User: Which surface of bacterial phosphoribosylglycinamide formyltransferase 2 does this antibody Fv cover?

Target: MKIGTPLSPNATRVMLLGSGELGKEVIIALQRLGVEVIAVDRYANAPGHQVAHRSHVIDMTNSDTLLNLVKLEKPHYIVPEIEAINTDVLAQIEKSGDAIVIPTVKAVQLTMTEKVFAI

Starting Fv: VH: QVQLVQSGAEVKKPGASVKVSCKASGYNFLDSEIHWVRQAPGQGLEWMGRIHTRYGRTKYAPRLQDRVTMTRDTSTSTVYMELSSLRSEDTAVYYCARSILTLEPPPGSLDYWGQGTTVTVSS VL: DVVMTQSPLSLPVTLGQPASISCKSSQSLGSSSYPADLNWFQQRPGQSPRRLIYKTSNRASGVPDRFSGSGSGTDFTLKISRVEAEDVGVYYCMQEDFLPHTFGQGTRLEIK

A model of the two together, with the target as the first chain:
């Protein structure tokens, strides 16, 4: 895999869904690899927002907003870090080939189902 | 006020290539994708692919991916579709169509269409 | 590829009467948390396609309110409440949930 230069046409872009303290550490690690990082959370000034190349404040459970953001930013990879995400939209993104979701959307959905049953 | 103006009709021989242009005006070109759709005489519509105008990233229909190339020139707000190794079954009207990209709920895909470009492939 | 099947393929209608066009997909579109990205287009003779409906049920700007779209899963419908003379043309459904994006084969609407 060839990683380009952040903020250039050949950049490799990762969108992180969930930008708390753990997300901040992921962003720092990605930036050490030369990755352009877009940090997303539902509140402003999240820890990850402070260290990303671009940041967004959206409701990640809203299907139109999440899908529109992905089409606008055109990331190569999407990394879901929190549970409050519309995983059906992530499944659509995988099917349409707009981005690669890590881990796969099926695995994310199974994990959410296990948490529901554990309550 | 949004306009997509395509290049003129083309007549080609089998094995040649054709390059059709689509010039956009009346909106922010970089906030869009441009799709290409073709229509053979008397037949329905076939999606060929799309290009993101800001980043130049493309997705092509698998049936065409070995022969189609889409590019854009941001300085002229123009996209191009090139189809190589032409066959008689490539005879069609070729349309470009816009999808606007916004963070607000979009009005959907393919909201404005070019006038079409007739490509005729004959020996 | 997702196959989009329209019925009927030919639809003669009396002026002022309703018309209904069915579009069925070979795979389920959308989900419980987002509407199917199912679009409807009108192509009048000699013209480029014109978008009527996007995301299943949203009427595009400038489209008369006699046009409506509905459906979910694999079954979608375009309705015209009262057909007018200018409605003559071919109507296409198109899905954008999957690559490649695919159109139905078209429904030709004519006035009897």
């Amino acid at each position: 895999m060839k990683i380009g230069t952040p903020l250039s046409p050949n950049a490799t872009r990762v969108m992180l869904l969930g930008s708390g303290e753990l997300g901040k550490e992921v962003i720092i690690a990605l930036q050490r690899l030369g990755v352009e990082v877009i940090a997303v959370d539902r509140y402003a000034n999240a820890p990850g927002h402070q260290v990303a190349h671009r940041s967004h404040v959206i409701d990640m459970t809203n299907s139109d907003t999440l899908l529109n953001l992905v089409k606008l930013e055109k990331p190569h990879y999407i990394v879901p870090e929190i549970e409050a995400i519309n995983t059906d939209v992530l499944a659509q993104i995988e099917k349409s080939g707009d981005a690669i979701v890590i881990p796969t959307v099926k695995a994310v959905q199974l994990t959410m189902t296990e948490k529901v049953f554990a309550i | 006020q949004v306009q997509l103006v395509q290049s003129g009709a083309e007549v080609k021989k089998p094995g040649a290539s054709v390059k059709v242009s689509c010039k956009a005006s009346g909106y922010n070109f970089l906030d869009s994708e441009i799709h290409w759709v073709r229509q053979a005489p008397g037949q329905g519509l076939e999606w060929m692919g799309r290009i993101h105008t800001r980043y130049g990233r493309t997705k092509y229909a698998p049936r065409l991916q070995d022969r189609v190339t889409m590019t854009r020139d941001t300085s002229t707000s123009t996209v191009y579709m090139e189809l190589s190794s032409l066959r008689s079954e490539d005879t069609a009207v070729y349309y470009c169509a816009r999808s606007i990209l916004t963070l607000e709920p979009p009005p959907g895909s393919l909201d404005y269409w070019g006038q079409g470009t007739t490509v005729t492939v004959s020996s | 590829d997702v196959v989009m099947t329209q019925s009927p393929l030919s639809l003669p209608v009396t002026l002022g009467q309703p018309a209904s066009i069915s579009c069925k997909s070979s795979q389920s579109l959308g989900s419980s948390s987002y509407p199917a990205d199912l679009n409807w287009f009108q192509q009048r003779p000699g013209q480029s396609p014109r978008r009527l409906i996007y995301k299943t049920s949203n009427r595009a700007s400038g489209v008369p309110d006699r046009f409506s779209g509905s459906g979910s899963g694999t079954d979608f419908t375009l309705k015209i409440s009262r057909v007018e003379a200018e409605d003559v043309g071919v109507y296409y459904c198109m899905q954008e949930d999957f690559l490649p994006h695919t159109f139905g084969q078209g429904t030709r609407l004519e006035i009897k």

Model: It covers a largely helical face, where Leu69 and Leu72 lie among charged residues such as Lys71, Lys74, Asp88 and Asp98. Binder residues carry H: (heavy) or L: (light), target residues have no prefix, and numbering is sequential along each chain. All structures and effects on binding are computed, not measured.

User: L:Ser31 and L:Tyr34 in CDR-L1 touch Asp88, and L:Tyr34 and L:Asp97 hydrogen-bond to Gln92. Does L:Ser31Lys/L:Tyr34Lys/L:Asp97Tyr undermine the starting design?

Model: No, it keeps pace in the predictions, and the start remains the current lead. L:Lys31 forms a salt bridge with Asp88, perhaps offsetting the lost Gln92 bonds, while L:Lys34 only grazes Ser63.

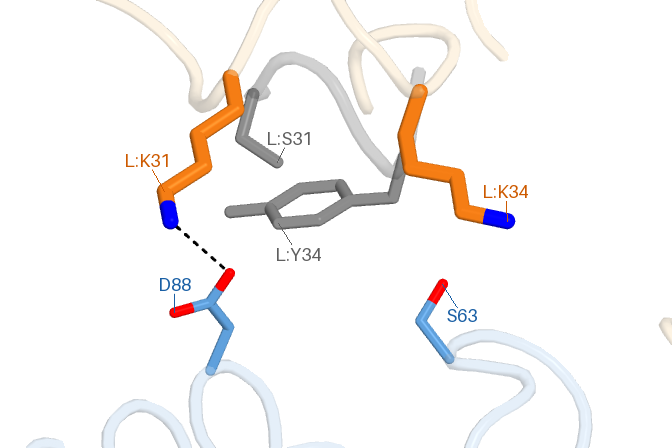
L:Tyr34Lys and L:Ser31Lys near Ser63 and Asp88, with old side chains overlaid in gray, new ones orange and target residues blue. In every panel, a dashed line is a polar contact in that particular model; the text follows the consensus of the predictions, so the two can differ.

User: H:Lys59 brushes Gly97, L:Ser32 brushes Asp88, and L:Leu99 rests against Ser96. How does H:Lys59Pro/L:Ser32Leu/L:Leu99Phe alter the interaction?

Model: The modelled interaction is essentially unaltered, so the current lead stays. L:Phe99 still meets Ser96, and the two glancing contacts disappear, apparently at little cost.

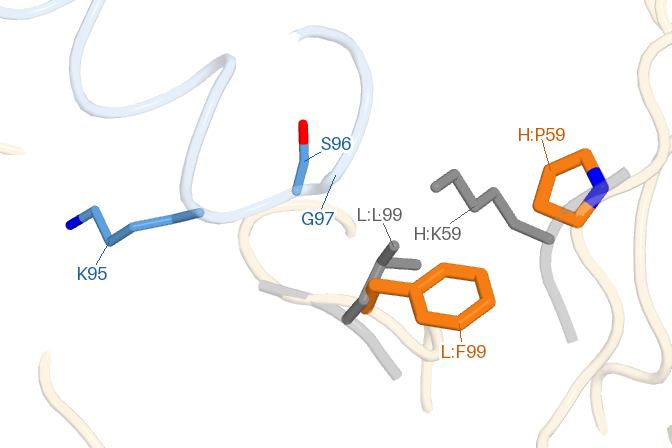
L:Leu99Phe and H:Lys59Pro beside Lys95, Ser96 and Gly97.

User: H:Thr102 skims Asn68, while L:Tyr34 lies across Asp88, Val89 and Gln92. Does H:Thr102Asn/L:Tyr34Asp make the association less stable?

Model: Yes, predicted association becomes far less stable, with no reliable binding arrangement. A carboxylate replacing the ring may repel Asp88, though neither mutation is isolated.

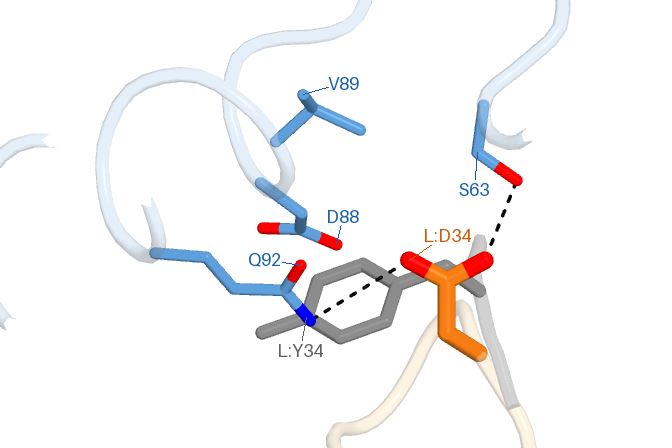
L:Tyr34Asp with Asp88, Val89 and Gln92.

User: H:His52 in CDR-H2 touches Lys74 and hydrogen-bonds to the backbone of Lys71, a residue L:Asp37 grazes. Does H:His52Asn/L:Asp37Asn bind more tightly or more loosely?

Model: More tightly, by prediction, and it becomes the current lead. H:Asn52 keeps the Lys74 contact without the backbone bond, and L:Asn37 brushes Leu67. These contacts do not explain the gain.

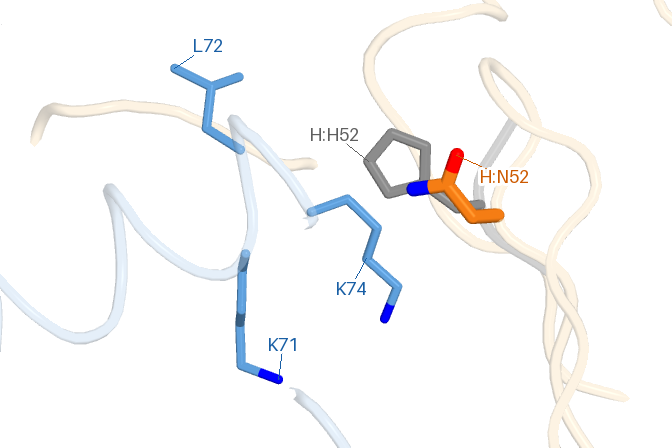
H:His52Asn beside Lys71, Leu72 and Lys74.

User: H:Tyr55 leans on Arg13 and Lys74, and L:Phe98 on Lys95. Does H:Tyr55Glu/L:Phe98Gln undermine the current lead?

Model: Yes, severely: the prediction finds no dependable placement. Aromatic rings can lie along the hydrocarbon stems of lysine and arginine, and losing both may cost more than an opposite charge returns.

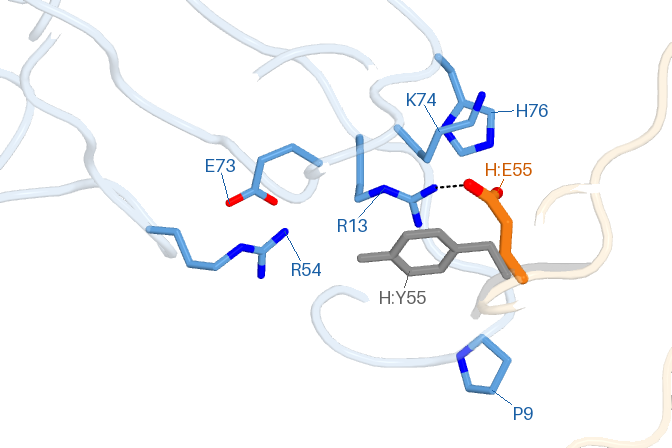
H:Tyr55Glu with Arg13, Glu73 and Lys74.

User: L:Tyr34 and L:Asp97 hold Gln92, and L:Leu99 contacts Lys95 and Ser96. State how L:Tyr34Gln/L:Asp97Thr/L:Leu99Glu alters the interaction.

Model: The computed interaction is diminished. The binder shifts, L:Gln34 and L:Thr97 make only fleeting contacts, and L:Glu99 has no lasting partner. The light chain probably loses its hold on the helix carrying Gln92.

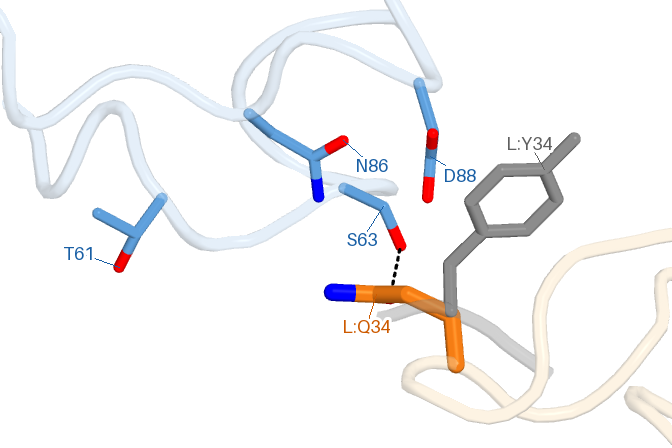
L:Tyr34Gln near Thr61, Ser63 and Asn86, with the old binder overlaid on the new pose.

User: H:Glu33 pairs with Lys74, H:Arg50 with Asp98, and L:Tyr34 bonds to Gln92. Does H:Glu33Gln/H:Arg50Thr/L:Tyr34Ser destabilize the association?

Model: Yes, it is predicted to be much less stable, and no trustworthy complex emerges. Removing two salt bridges and an aromatic contact together likely strips too much from the interface.

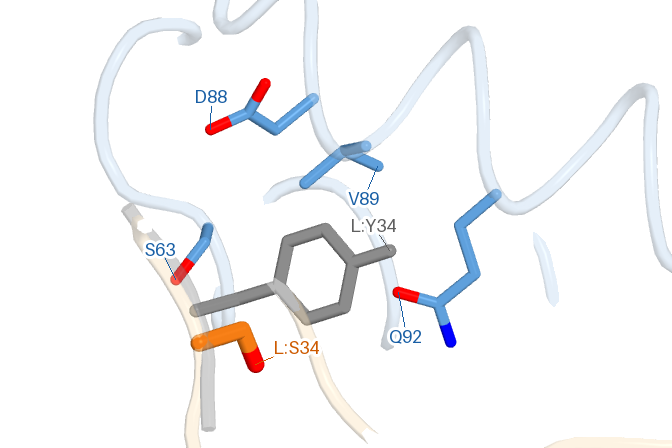
L:Tyr34Ser with Asp88, Val89 and Gln92.

User: H:Thr102 and H:Glu104 in CDR-H3 skim Asn68, and L:Phe98 lies against Lys95. Is binding tighter or looser with H:Thr102Tyr/H:Glu104Leu/L:Phe98Leu?

Model: Looser, as modelled. H:Tyr102 gains a backbone bond to Asn68 and L:Leu98 still meets Lys95, but H:Leu104 makes no stable contact. The H:Glu33 bridge to Lys74 disappears, though the contacts give no clear cause.

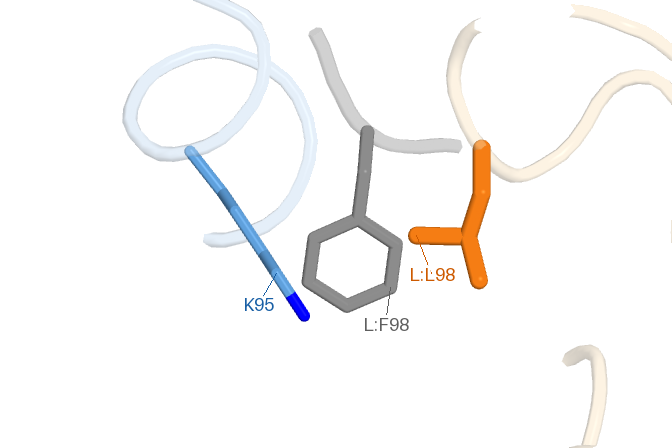
L:Phe98Leu beside Lys95.

User: H:Pro106 has no persistent contact in the current lead, while L:Tyr34 covers Asp88, Val89 and Gln92. Does H:Pro106Tyr/L:Tyr34Thr undermine binding?

Model: Yes, predicted binding suffers greatly, and the Fv cannot be placed with confidence. Threonine may be too short to replace the ring, or tyrosine may disturb CDR-H3.

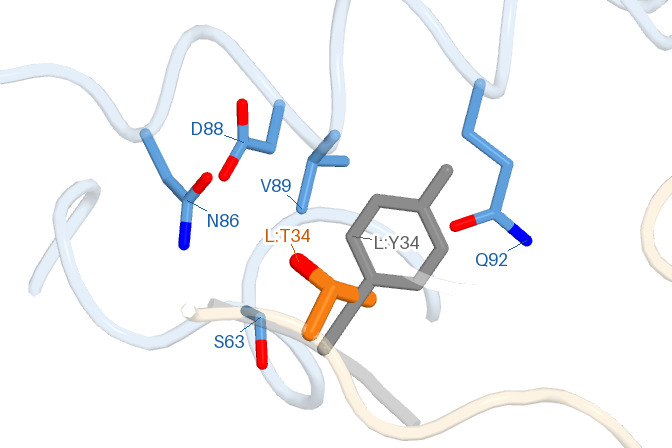
L:Tyr34Thr with Asp88, Val89 and Gln92.

User: H:Arg57 touches His76, bonds to the Lys74 backbone and sits near Arg13; H:Pro107 and L:Pro35 lack steady partners. How does H:Arg57Ser/H:Pro107Gly/L:Pro35Leu change the interaction?

Model: The predicted interaction is enhanced, making this variant the current lead. H:Ser57 merely grazes Lys74, the H:Gly107 backbone bonds to Asn68, and L:Leu35 remains unengaged. H:Glu33 switches its salt bridge from Lys74 to Lys71. Less repulsion from Arg13 and a more flexible CDR-H3 may both contribute.

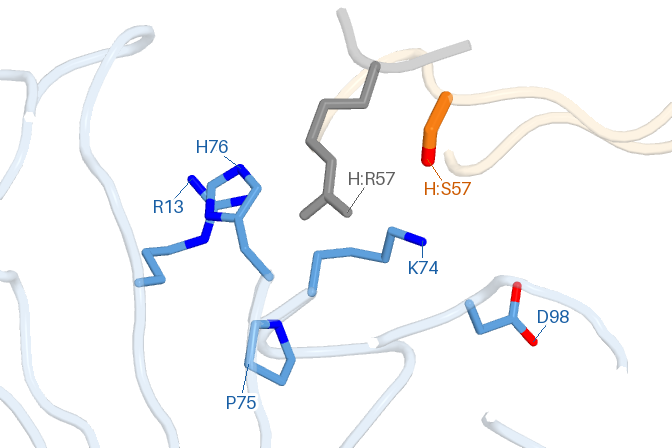
H:Arg57Ser among Arg13, Lys74 and His76.

User: H:Asp31 touches Leu72, L:Ser33 hydrogen-bonds to Asn86 and Asp88, and L:Phe98 now only brushes Lys95. Does H:Asp31Lys/L:Ser33Asp/L:Phe98Leu make the complex less stable?

Model: Yes, computed stability falls. H:Lys31 and L:Leu98 keep their predecessors' contacts, but L:Asp33 trades the hydrogen bond to Asp88 for a like charge beside it, the likely cause.

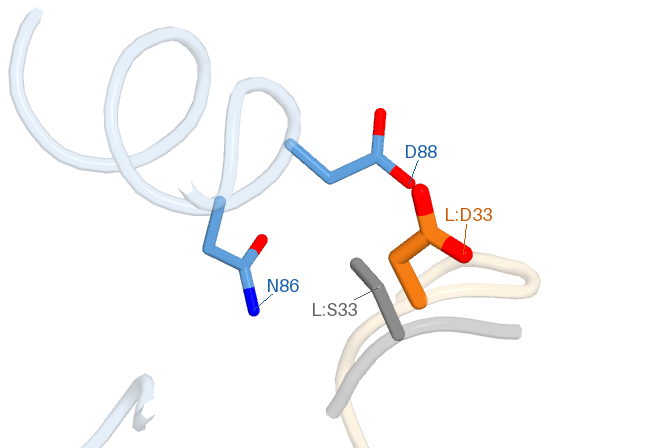
L:Ser33Asp beside Asn86 and Asp88.

User: In CDR-L3, L:Asp97 skims Gln92 and L:Phe98 skims Lys95. Does L:Asp97Ser/L:Phe98Leu bind more tightly or more loosely?

Model: It is expected to bind more loosely. L:Ser97 still grazes Gln92, and L:Leu98 settles against Lys95. L:Ser33 loses a hydrogen bond to Asn86, so the cost may be indirect.

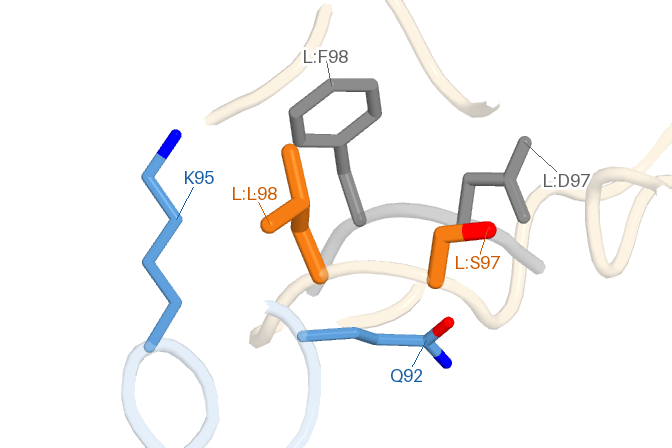
L:Asp97Ser and L:Phe98Leu near Gln92 and Lys95.

User: With H:Asp31 against Leu72 and L:Phe98 just reaching Lys95, does H:Asp31Lys/L:Phe98Leu undermine the current lead?

Model: No, it is predicted to keep pace, and the current lead stays. Both contacts persist. This variant differs from the earlier triple only in retaining L:Ser33, which attributes that loss to L:Ser33Asp.

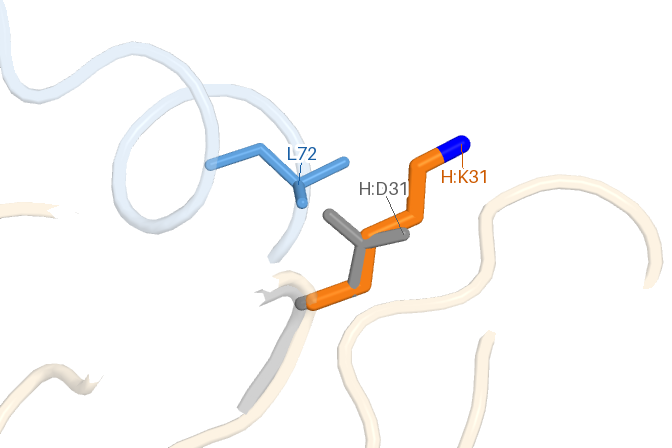
H:Asp31Lys beside Leu72.

User: H:Gly107 bonds to Asn68, L:Ser31 bonds to Asp88, and L:Phe98 grazes Lys95. State how H:Gly107Ala/L:Ser31Lys/L:Phe98Trp alters the interaction.

Model: The modelled interaction is greatly diminished. L:Trp98 rests on Lys95, but H:Ala107 loses the Asn68 bond and H:Glu33 loses Lys71. L:Lys31 touches Asp88 without the salt bridge it makes in the first variant, and approaches positively charged Lys95. Loop strain and repulsion are both plausible.

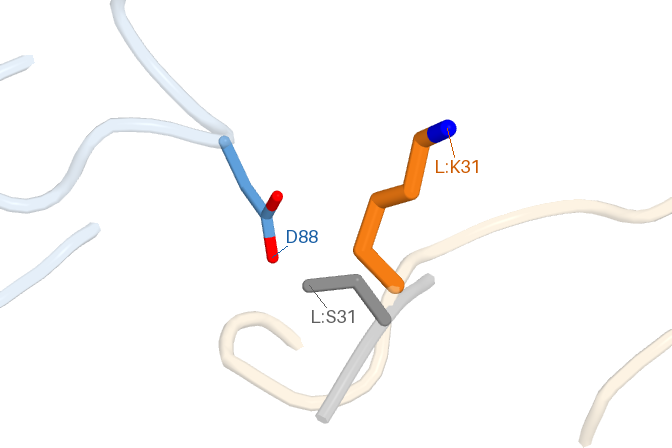
L:Ser31Lys beside Asp88.

User: Which design is best overall?

Model: The one carrying H:His52Asn/H:Arg57Ser/H:Pro107Gly/L:Pro35Leu/L:Asp37Asn. It is predicted to bind far better than the start, with moderate confidence in its interface.

Final Fv: VH: QVQLVQSGAEVKKPGASVKVSCKASGYNFLDSEIHWVRQAPGQGLEWMGRINTRYGSTKYAPRLQDRVTMTRDTSTSTVYMELSSLRSEDTAVYYCARSILTLEPPGGSLDYWGQGTTVTVSS VL: DVVMTQSPLSLPVTLGQPASISCKSSQSLGSSSYLANLNWFQQRPGQSPRRLIYKTSNRASGVPDRFSGSGSGTDFTLKISRVEAEDVGVYYCMQEDFLPHTFGQGTRLEIK

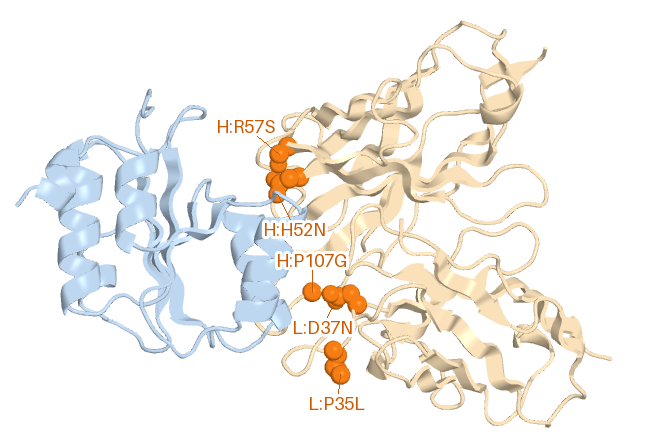
The final complex, with the target pale blue, the binder pale orange and mutated side chains as orange spheres.

User: What does this target want from a binder?

Model: The predictions favor a hydrophobic center, with H:Leu101 and H:Leu103 over Leu72 and its neighbors, and aromatic H:Tyr55 against Arg13 and Lys74. Complementary charges surround it: H:Glu33 for Lys71, H:Arg50 for Asp98 and L:Lys55 for Asp64. Small hydroxyl side chains at L:Ser31 and L:Ser33 suit Asp88. Compact, neutral H:Asn52 and H:Ser57 and flexible H:Gly107 are also favored, although each arrives with other mutations.

The predictions argue against an acid at L:Ser33, and against removing several salt bridges or aromatic contacts together. They also favor keeping L:Tyr34: it is never mutated alone, but every variant replacing it falls behind, except the one with lysine there and a new salt bridge from L:Lys31 to Asp88.